Minibinder designs against a Thermosphaera aggregans response regulator receiver protein

The target was the response regulator receiver protein from Thermosphaera aggregans.

Target sequence: MVGNNIIVVTVGKGWVSSLASSEKLLVYDMDSRKILAEIPSPGINIDVLEDLLDEYDASILVSTSIPEESILAIEEGGVKIHIVKPVKLEEFLENL

Starting binder sequence: SPPNRYLNLFKALIRKLLAAFLKARAEGKDYEKVEYEFLVQVQAAYEELAPKGSKEEQKEMRRIRRLANHGLYKALIEVLNQ

Here is the predicted structure of the unmutated complex.
Amino acid sequence: MVGNNIIVVTVGKGWVSSLASSEKLLVYDMDSRKILAEIPSPGINIDVLEDLLDEYDASILVSTSIPEESILAIEEGGVKIHIVKPVKLEEFLENL
Amino acid sequence: SPPNRYLNLFKALIRKLLAAFLKARAEGKDYEKVEYEFLVQVQAAYEELAPKGSKEEQKEMRRIRRLANHGLYKALIEVLNQ
């Protein structure tokens, strides 16, 4: 990947969660291994989600599930979707 | 007000770079090296032109760069021709 290496993770109750049930978005810099922001999740409000992803120039959205109707809009923004099994946030970040 | 001047310059440059890359790919050249060079040139174009553009232009340039970085060339071509 040339340029920024920023990912966004959907989080609920300390776990990587689905987009729909997420409480927060965690903005994480893969290069510095630092959390850049924790923001209230827009859930399935796709317009707000797209603006947040662009604001941080995020290249990847990590979630346990994304509704099918949201996937196309997210991918058209040039953001790759990475689906993972539910896992504790700290464990997910340690294994990046 | 002036139309998307810097976005249009960026798109024109990216179209030229992508065409050269896809031609090299079709000719069987060192695909991975040619693709890497394309992406470096896309990043350089973004760094040069994005600061000159409006907020809306910058957003679209970032979208184009992300599509290129992920190898989504069909989607990239569609956006470049809008």

All structures and effects described here are computed predictions, and none has been checked by experiment.

The first design carried H70N, in the binder's third helix, and was expected to help. Histidine had hydrogen-bonded to the backbone of target S59 and G78 and rested against S59 and K80. Asparagine kept the hydrogen bonds and the K80 contact, so a compact amide appeared sufficient for this exposed backbone. Binder L72 also reached target G78, while binder N69 left target M1. This became the running best.

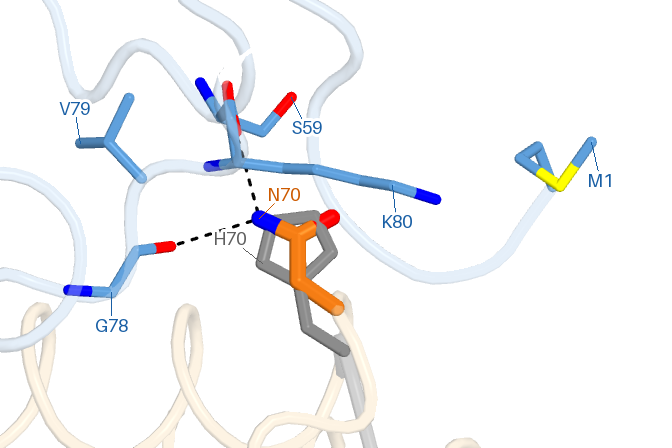
H70N near target M1, S59, G78, V79 and K80, with the old side chain gray, the new one orange and target residues blue. The close-ups each come from a single predicted structure, whose polar contacts are dashed; some don't hold up in repeat predictions, and the text doesn't count them.

R65Q/R66Y, also in the third helix, was expected to hurt badly. Both arginines had formed salt bridges with target D57, and R66 had also paired with D54 and hydrogen-bonded to the G77 backbone. The variant could not be placed reliably on the target, plausibly because neither glutamine nor tyrosine offers a positive charge to these aspartates.

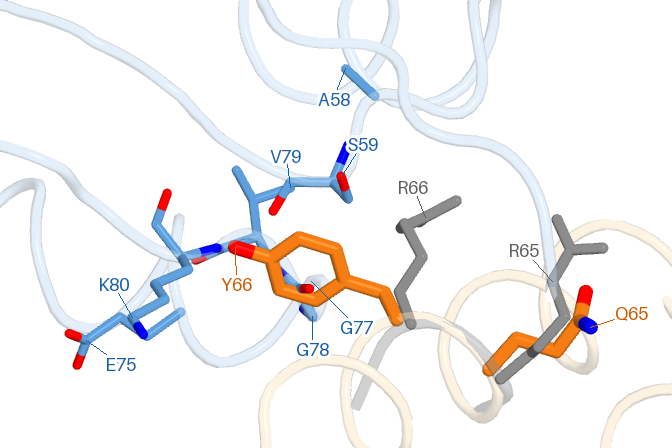
R65Q/R66Y laid onto the earlier pose, near target A58, S59, G77, G78 and K80.

A large setback was predicted for R62F/L67F/L72P. In the third helix, R62 had paired with target D54 and L67 had lain against target G78, which L72 also touched from the following loop. No dependable binding arrangement emerged. The lost salt bridge or proline's backbone constraint could have been responsible, but the replacements were not separated.

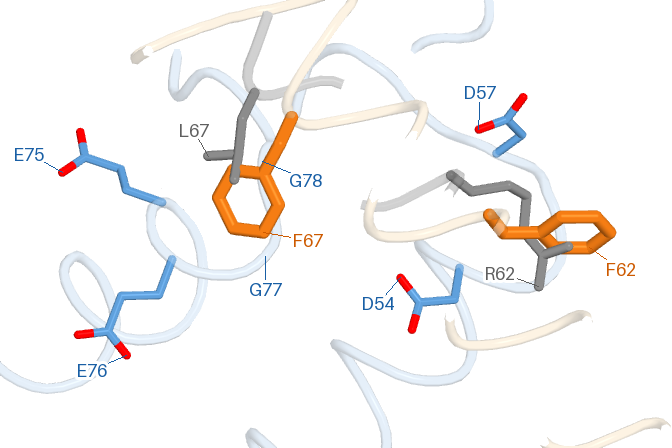
R62F and L67F near target D54, D57, E76 and G78.

P2K was expected to make no real difference. Neither proline nor lysine made lasting contact with the target from this loop at the binder's N-terminus, and the running best kept P2.

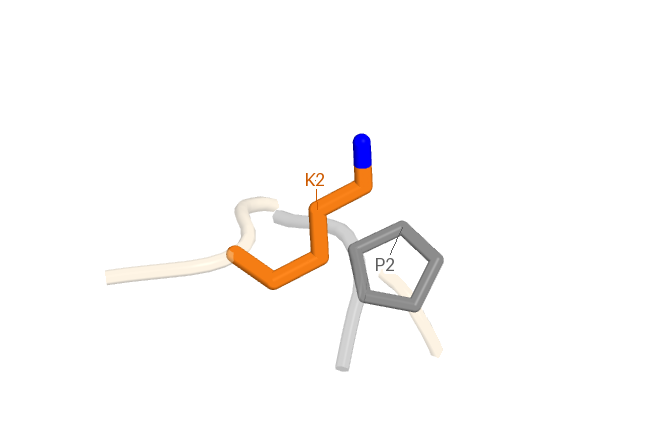
P2K, with the old binder laid onto the new pose and no target residue close enough to draw.

With R63Q/R66K, the expected harm was severe, and the binder's position became uncertain. From the third helix, R63 had hydrogen-bonded to the backbone of target E76. Lysine preserved the charge at 66, but lacks the broad guanidinium group with which arginine had spanned target D54, D57 and G77. Charge alone may have been insufficient, although the loss of R63 could equally have mattered.

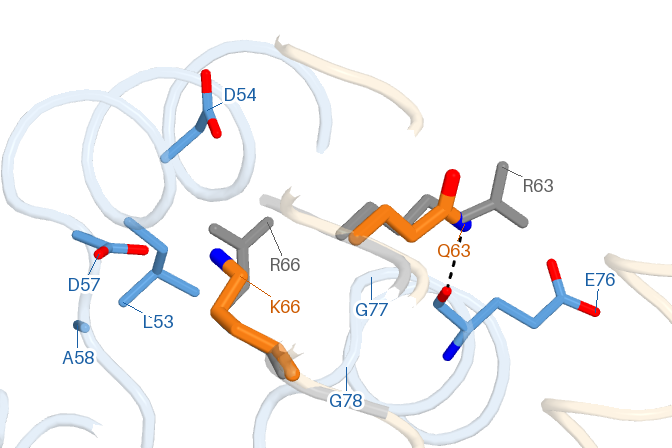
R63Q/R66K near target D54, D57, E76, G77 and G78.

Y36V, in the second helix, came out about even in the predictions. Tyrosine had leaned on target V2, whereas the shorter valine made no stable contact. Binder R62 also left target D57, and binder E78 approached the similarly charged target E76. The ring at 36 seemed dispensable, but the replacement was not carried forward.

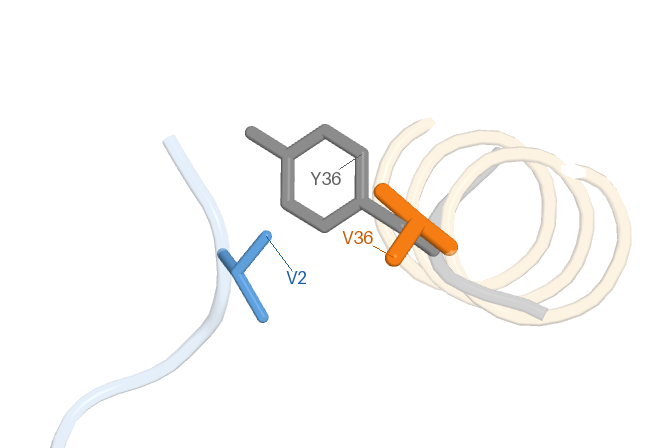
Y36V beside target V2.

R63D/R66K was expected to hurt greatly, and it gave no convincing complex. It removed the arginines that had bonded to the backbone of target E76 and G77, and aspartate brought a negative charge toward an acidic surface. Because the glutamine version had also fared badly, repulsion was unlikely to be the whole explanation.

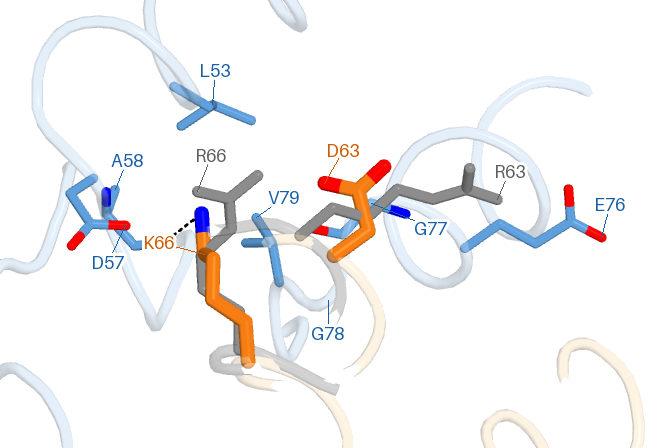
R63D/R66K near target D57, E76, G77 and G78.

The prediction for Y36E/R62I was also much worse than for the running best, with the docking left unresolved. Binder Y36 had touched target V2, and R62 had paired with target D54. Since valine at 36 had been tolerated, exchanging that salt bridge for a nonpolar isoleucine was the likelier cause, though a cost from glutamate was not excluded.

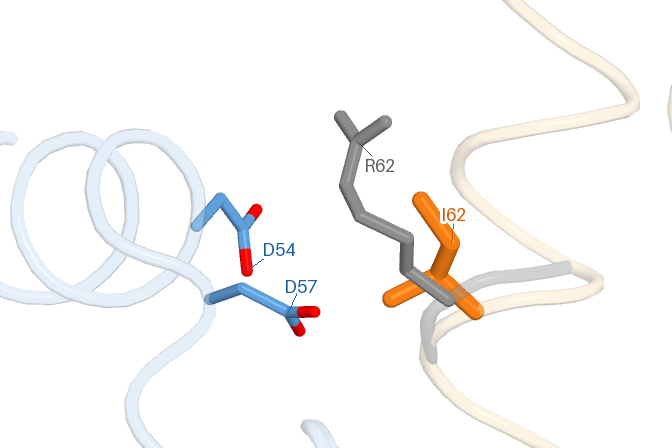
R62I near target D54 and D57.

G28E/E37K/L72D was expected to do substantial harm. Binder G28, in a loop, and E37, in the second helix, had made no persistent target contacts, while L72 had touched target G78. No trustworthy placement was found. Aspartate at 72 may have been unwelcome near target E75, or the other replacements may have disturbed the binder's fold.

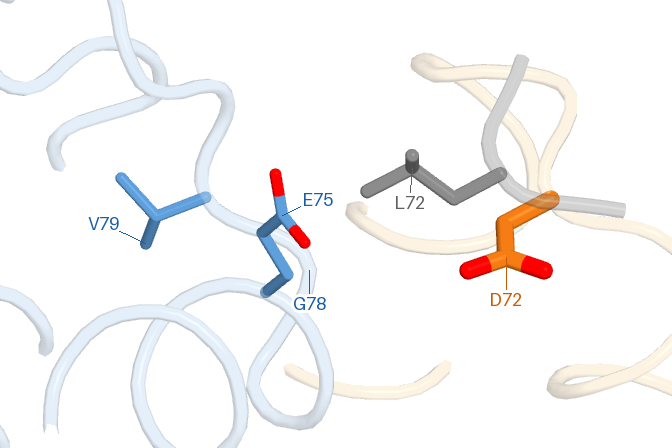
L72D near target E75, G78 and V79.

L39E, in the second helix, was expected neither to help nor to hurt. Glutamate lay against target V2 as leucine had, perhaps using the nonpolar part of its side chain. The running best retained leucine.

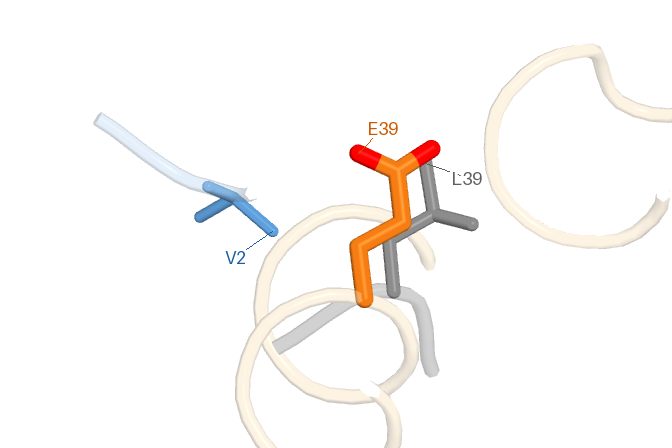
L39E beside target V2.

An improvement was expected from L13I/L67F/N69V. Position 13, in the first helix, stayed clear of the target. In the third helix, phenylalanine took over leucine's contact with target G78, where the absence of a side chain may leave room for a flat ring. N69 had only grazed target V2, whereas valine settled against target N4. Binder Q43 and L72 lost their contacts with target V2 and G78, respectively. No single replacement could be credited, and all three entered the running best.

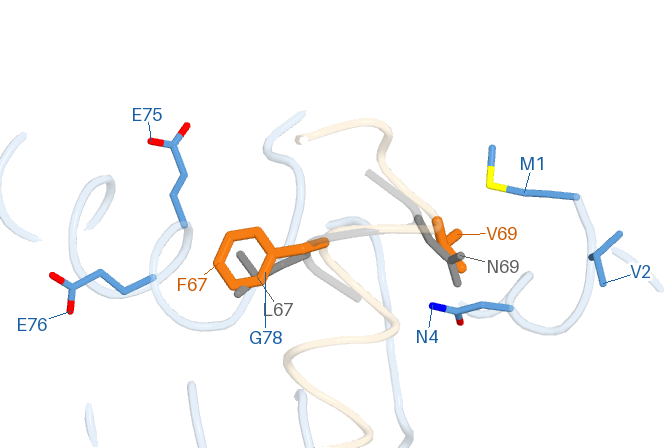
L67F and N69V near target V2, N4, E76 and G78.

F67L/V69N/N70H was expected to hurt considerably. It restored the starting sequence except for I13. Leucine still touched target G78 and histidine still bonded to the S59 and G78 backbone, but position 69 shifted from target N4 to M1, and binder Q43 returned to target V2. The comparison suggested that the earlier gains came from the third helix as a group, and that I13 alone could not supply them.

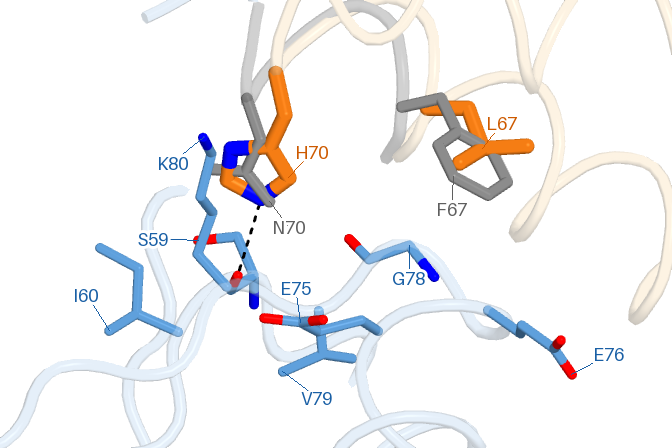
F67L and N70H near target S59, E76, G78 and K80.

For L39K/E78K, the expected effect was strongly unfavorable. Lysine at 39 scarcely reached target V2, against which leucine had rested, and position 78, in the binder's fourth helix, had no regular target contact before or after. These small contact changes did not readily explain so large a decline.

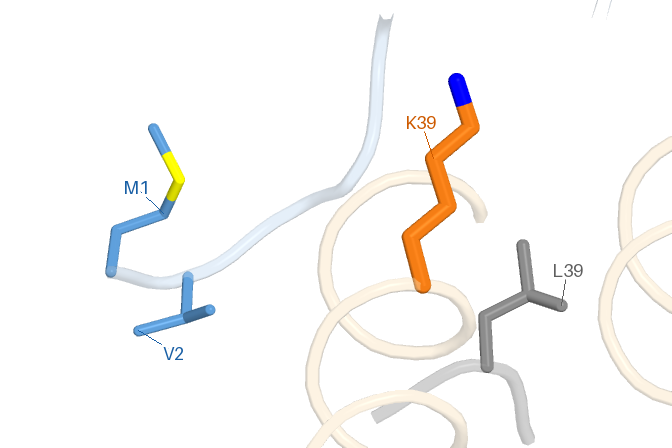
L39K near target M1 and V2.

Y46F/N70K was expected to hurt heavily and left the binding mode undefined. Y46, in the second helix, had not been a consistent contact. N70 had bonded to the backbone of target S59 and G78, and lysine probably could not reproduce that geometry while bringing a like charge near target K80. An internal role for the Y46 hydroxyl remained possible.

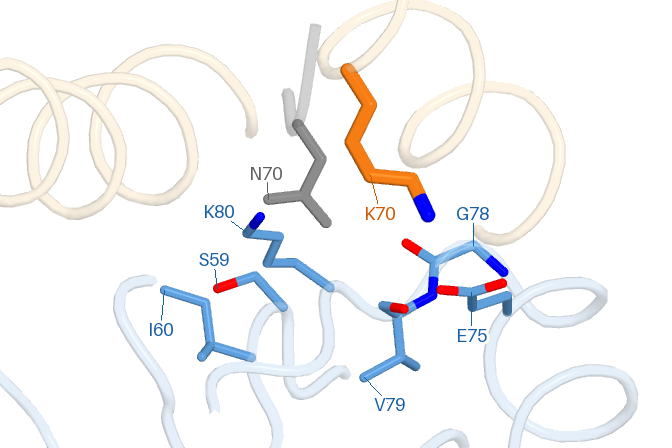
N70K near target S59, G78 and K80.

The smaller side chains of L39A/V69A were expected to help. A39 kept leucine's contact with target V2. Where valine had pressed against target N4, A69 nestled against G3 and made a backbone hydrogen bond to N4, and binder N70 gained its own hydrogen bond to N4. Less bulk may have let the target's N-terminal loop lie closer. Both replacements joined the running best, their separate contributions unknown.

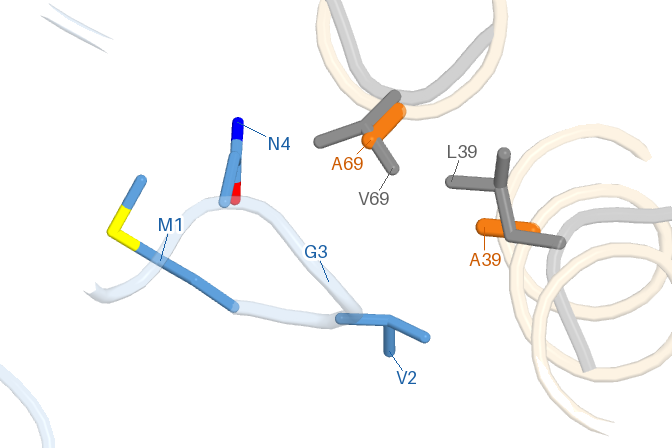
L39A and V69A near target M1, V2, G3 and N4.

A39S/V40L/N70W brought a steep expected decline. Both second-helix positions still touched target V2. Tryptophan spread over target S59, I60 and K80 and kept the S59 backbone bond, but gave up asparagine's bonds to N4 and G78, while binder A69 lost target G3. The bulky ring may have disrupted the close polar fit, although it was not tested alone.

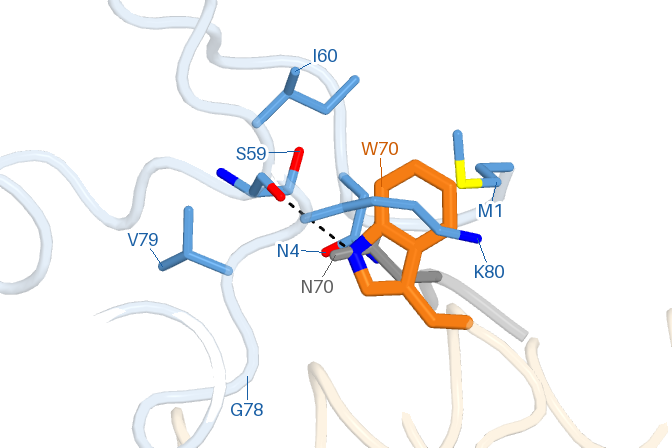
N70W near target N4, S59, I60, G78 and K80.

Y36W/R65F/R66P was expected to be very damaging, and no credible complex was obtained. Tryptophan enlarged the binder residue beside target V2. Phenylalanine removed R65's salt bridge to target D57 and the hydrogen bond it by then made to the G3 backbone. Proline removed R66's salt bridges and probably distorted the third helix as well.

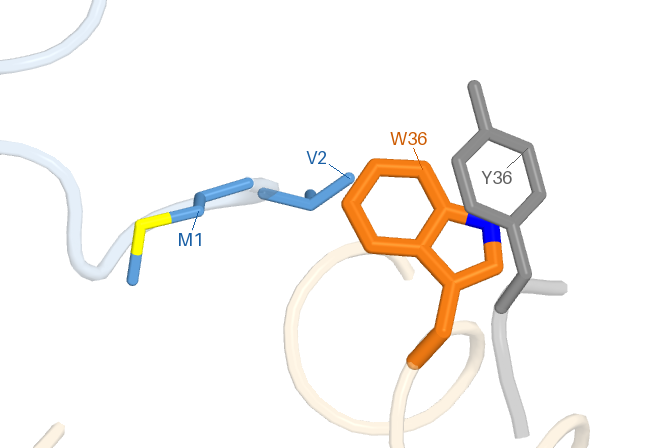
Y36W laid onto the earlier pose, near target M1 and V2.

A69L was expected to hurt. Leucine met target V2 in place of alanine's G3 contact and backbone bond to N4. Binder N70 lost its N4 bond while gaining a backbone bond to target K80, and binder V40 left target V2. This single replacement supported the idea that bulk at 69 displaces the target's N-terminal loop, and the running best kept alanine.

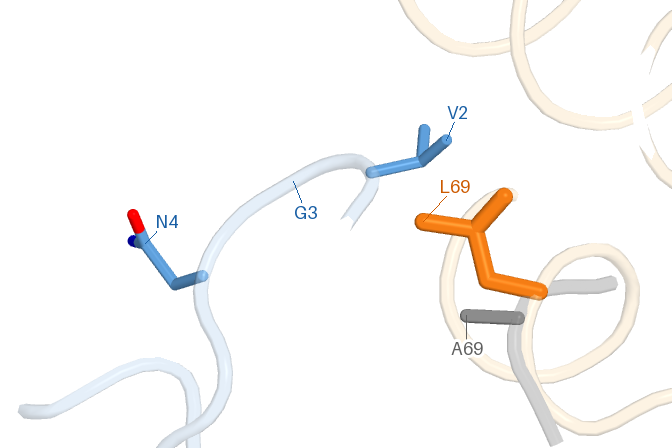
A69L near target V2, G3 and N4.

The overall best was the design made with L39A/V69A, which differed from the start by L13I/L39A/L67F/N69A/H70N. It was predicted to be far better than the starting binder, with a confidently modelled interface.

Final binder sequence: SPPNRYLNLFKAIIRKLLAAFLKARAEGKDYEKVEYEFAVQVQAAYEELAPKGSKEEQKEMRRIRRFAANGLYKALIEVLNQ

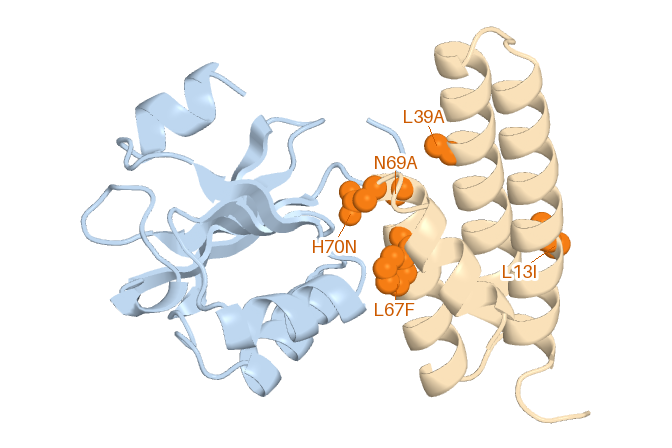
The final complex, with the target pale blue, the binder pale orange and side chains that differ from the start as orange spheres.

Overall, the predictions favored an interface carried by the binder's third helix. Arginines at 62, 65 and 66 suited target D54 and D57, while R63 and R66 reached the backbone of target E76 and G77. Every design that replaced any of these arginines lost a reliable fit, although none changed just one residue. Further along, the favored combination was phenylalanine at 67 against target E76 and G78, a small alanine at 69 beside target G3 and N4, and asparagine at 70 bonding to target N4, S59 and G78.

Binder positions 36, 39 and 40 covered target V2 and appeared more forgiving, with valine tolerated at 36 and glutamate or alanine at 39. The predictions argued against leucine at 69 and, less directly because other replacements came with them, against removing the arginines, lysine or tryptophan at 70, proline at 66, and proline or aspartate at 72.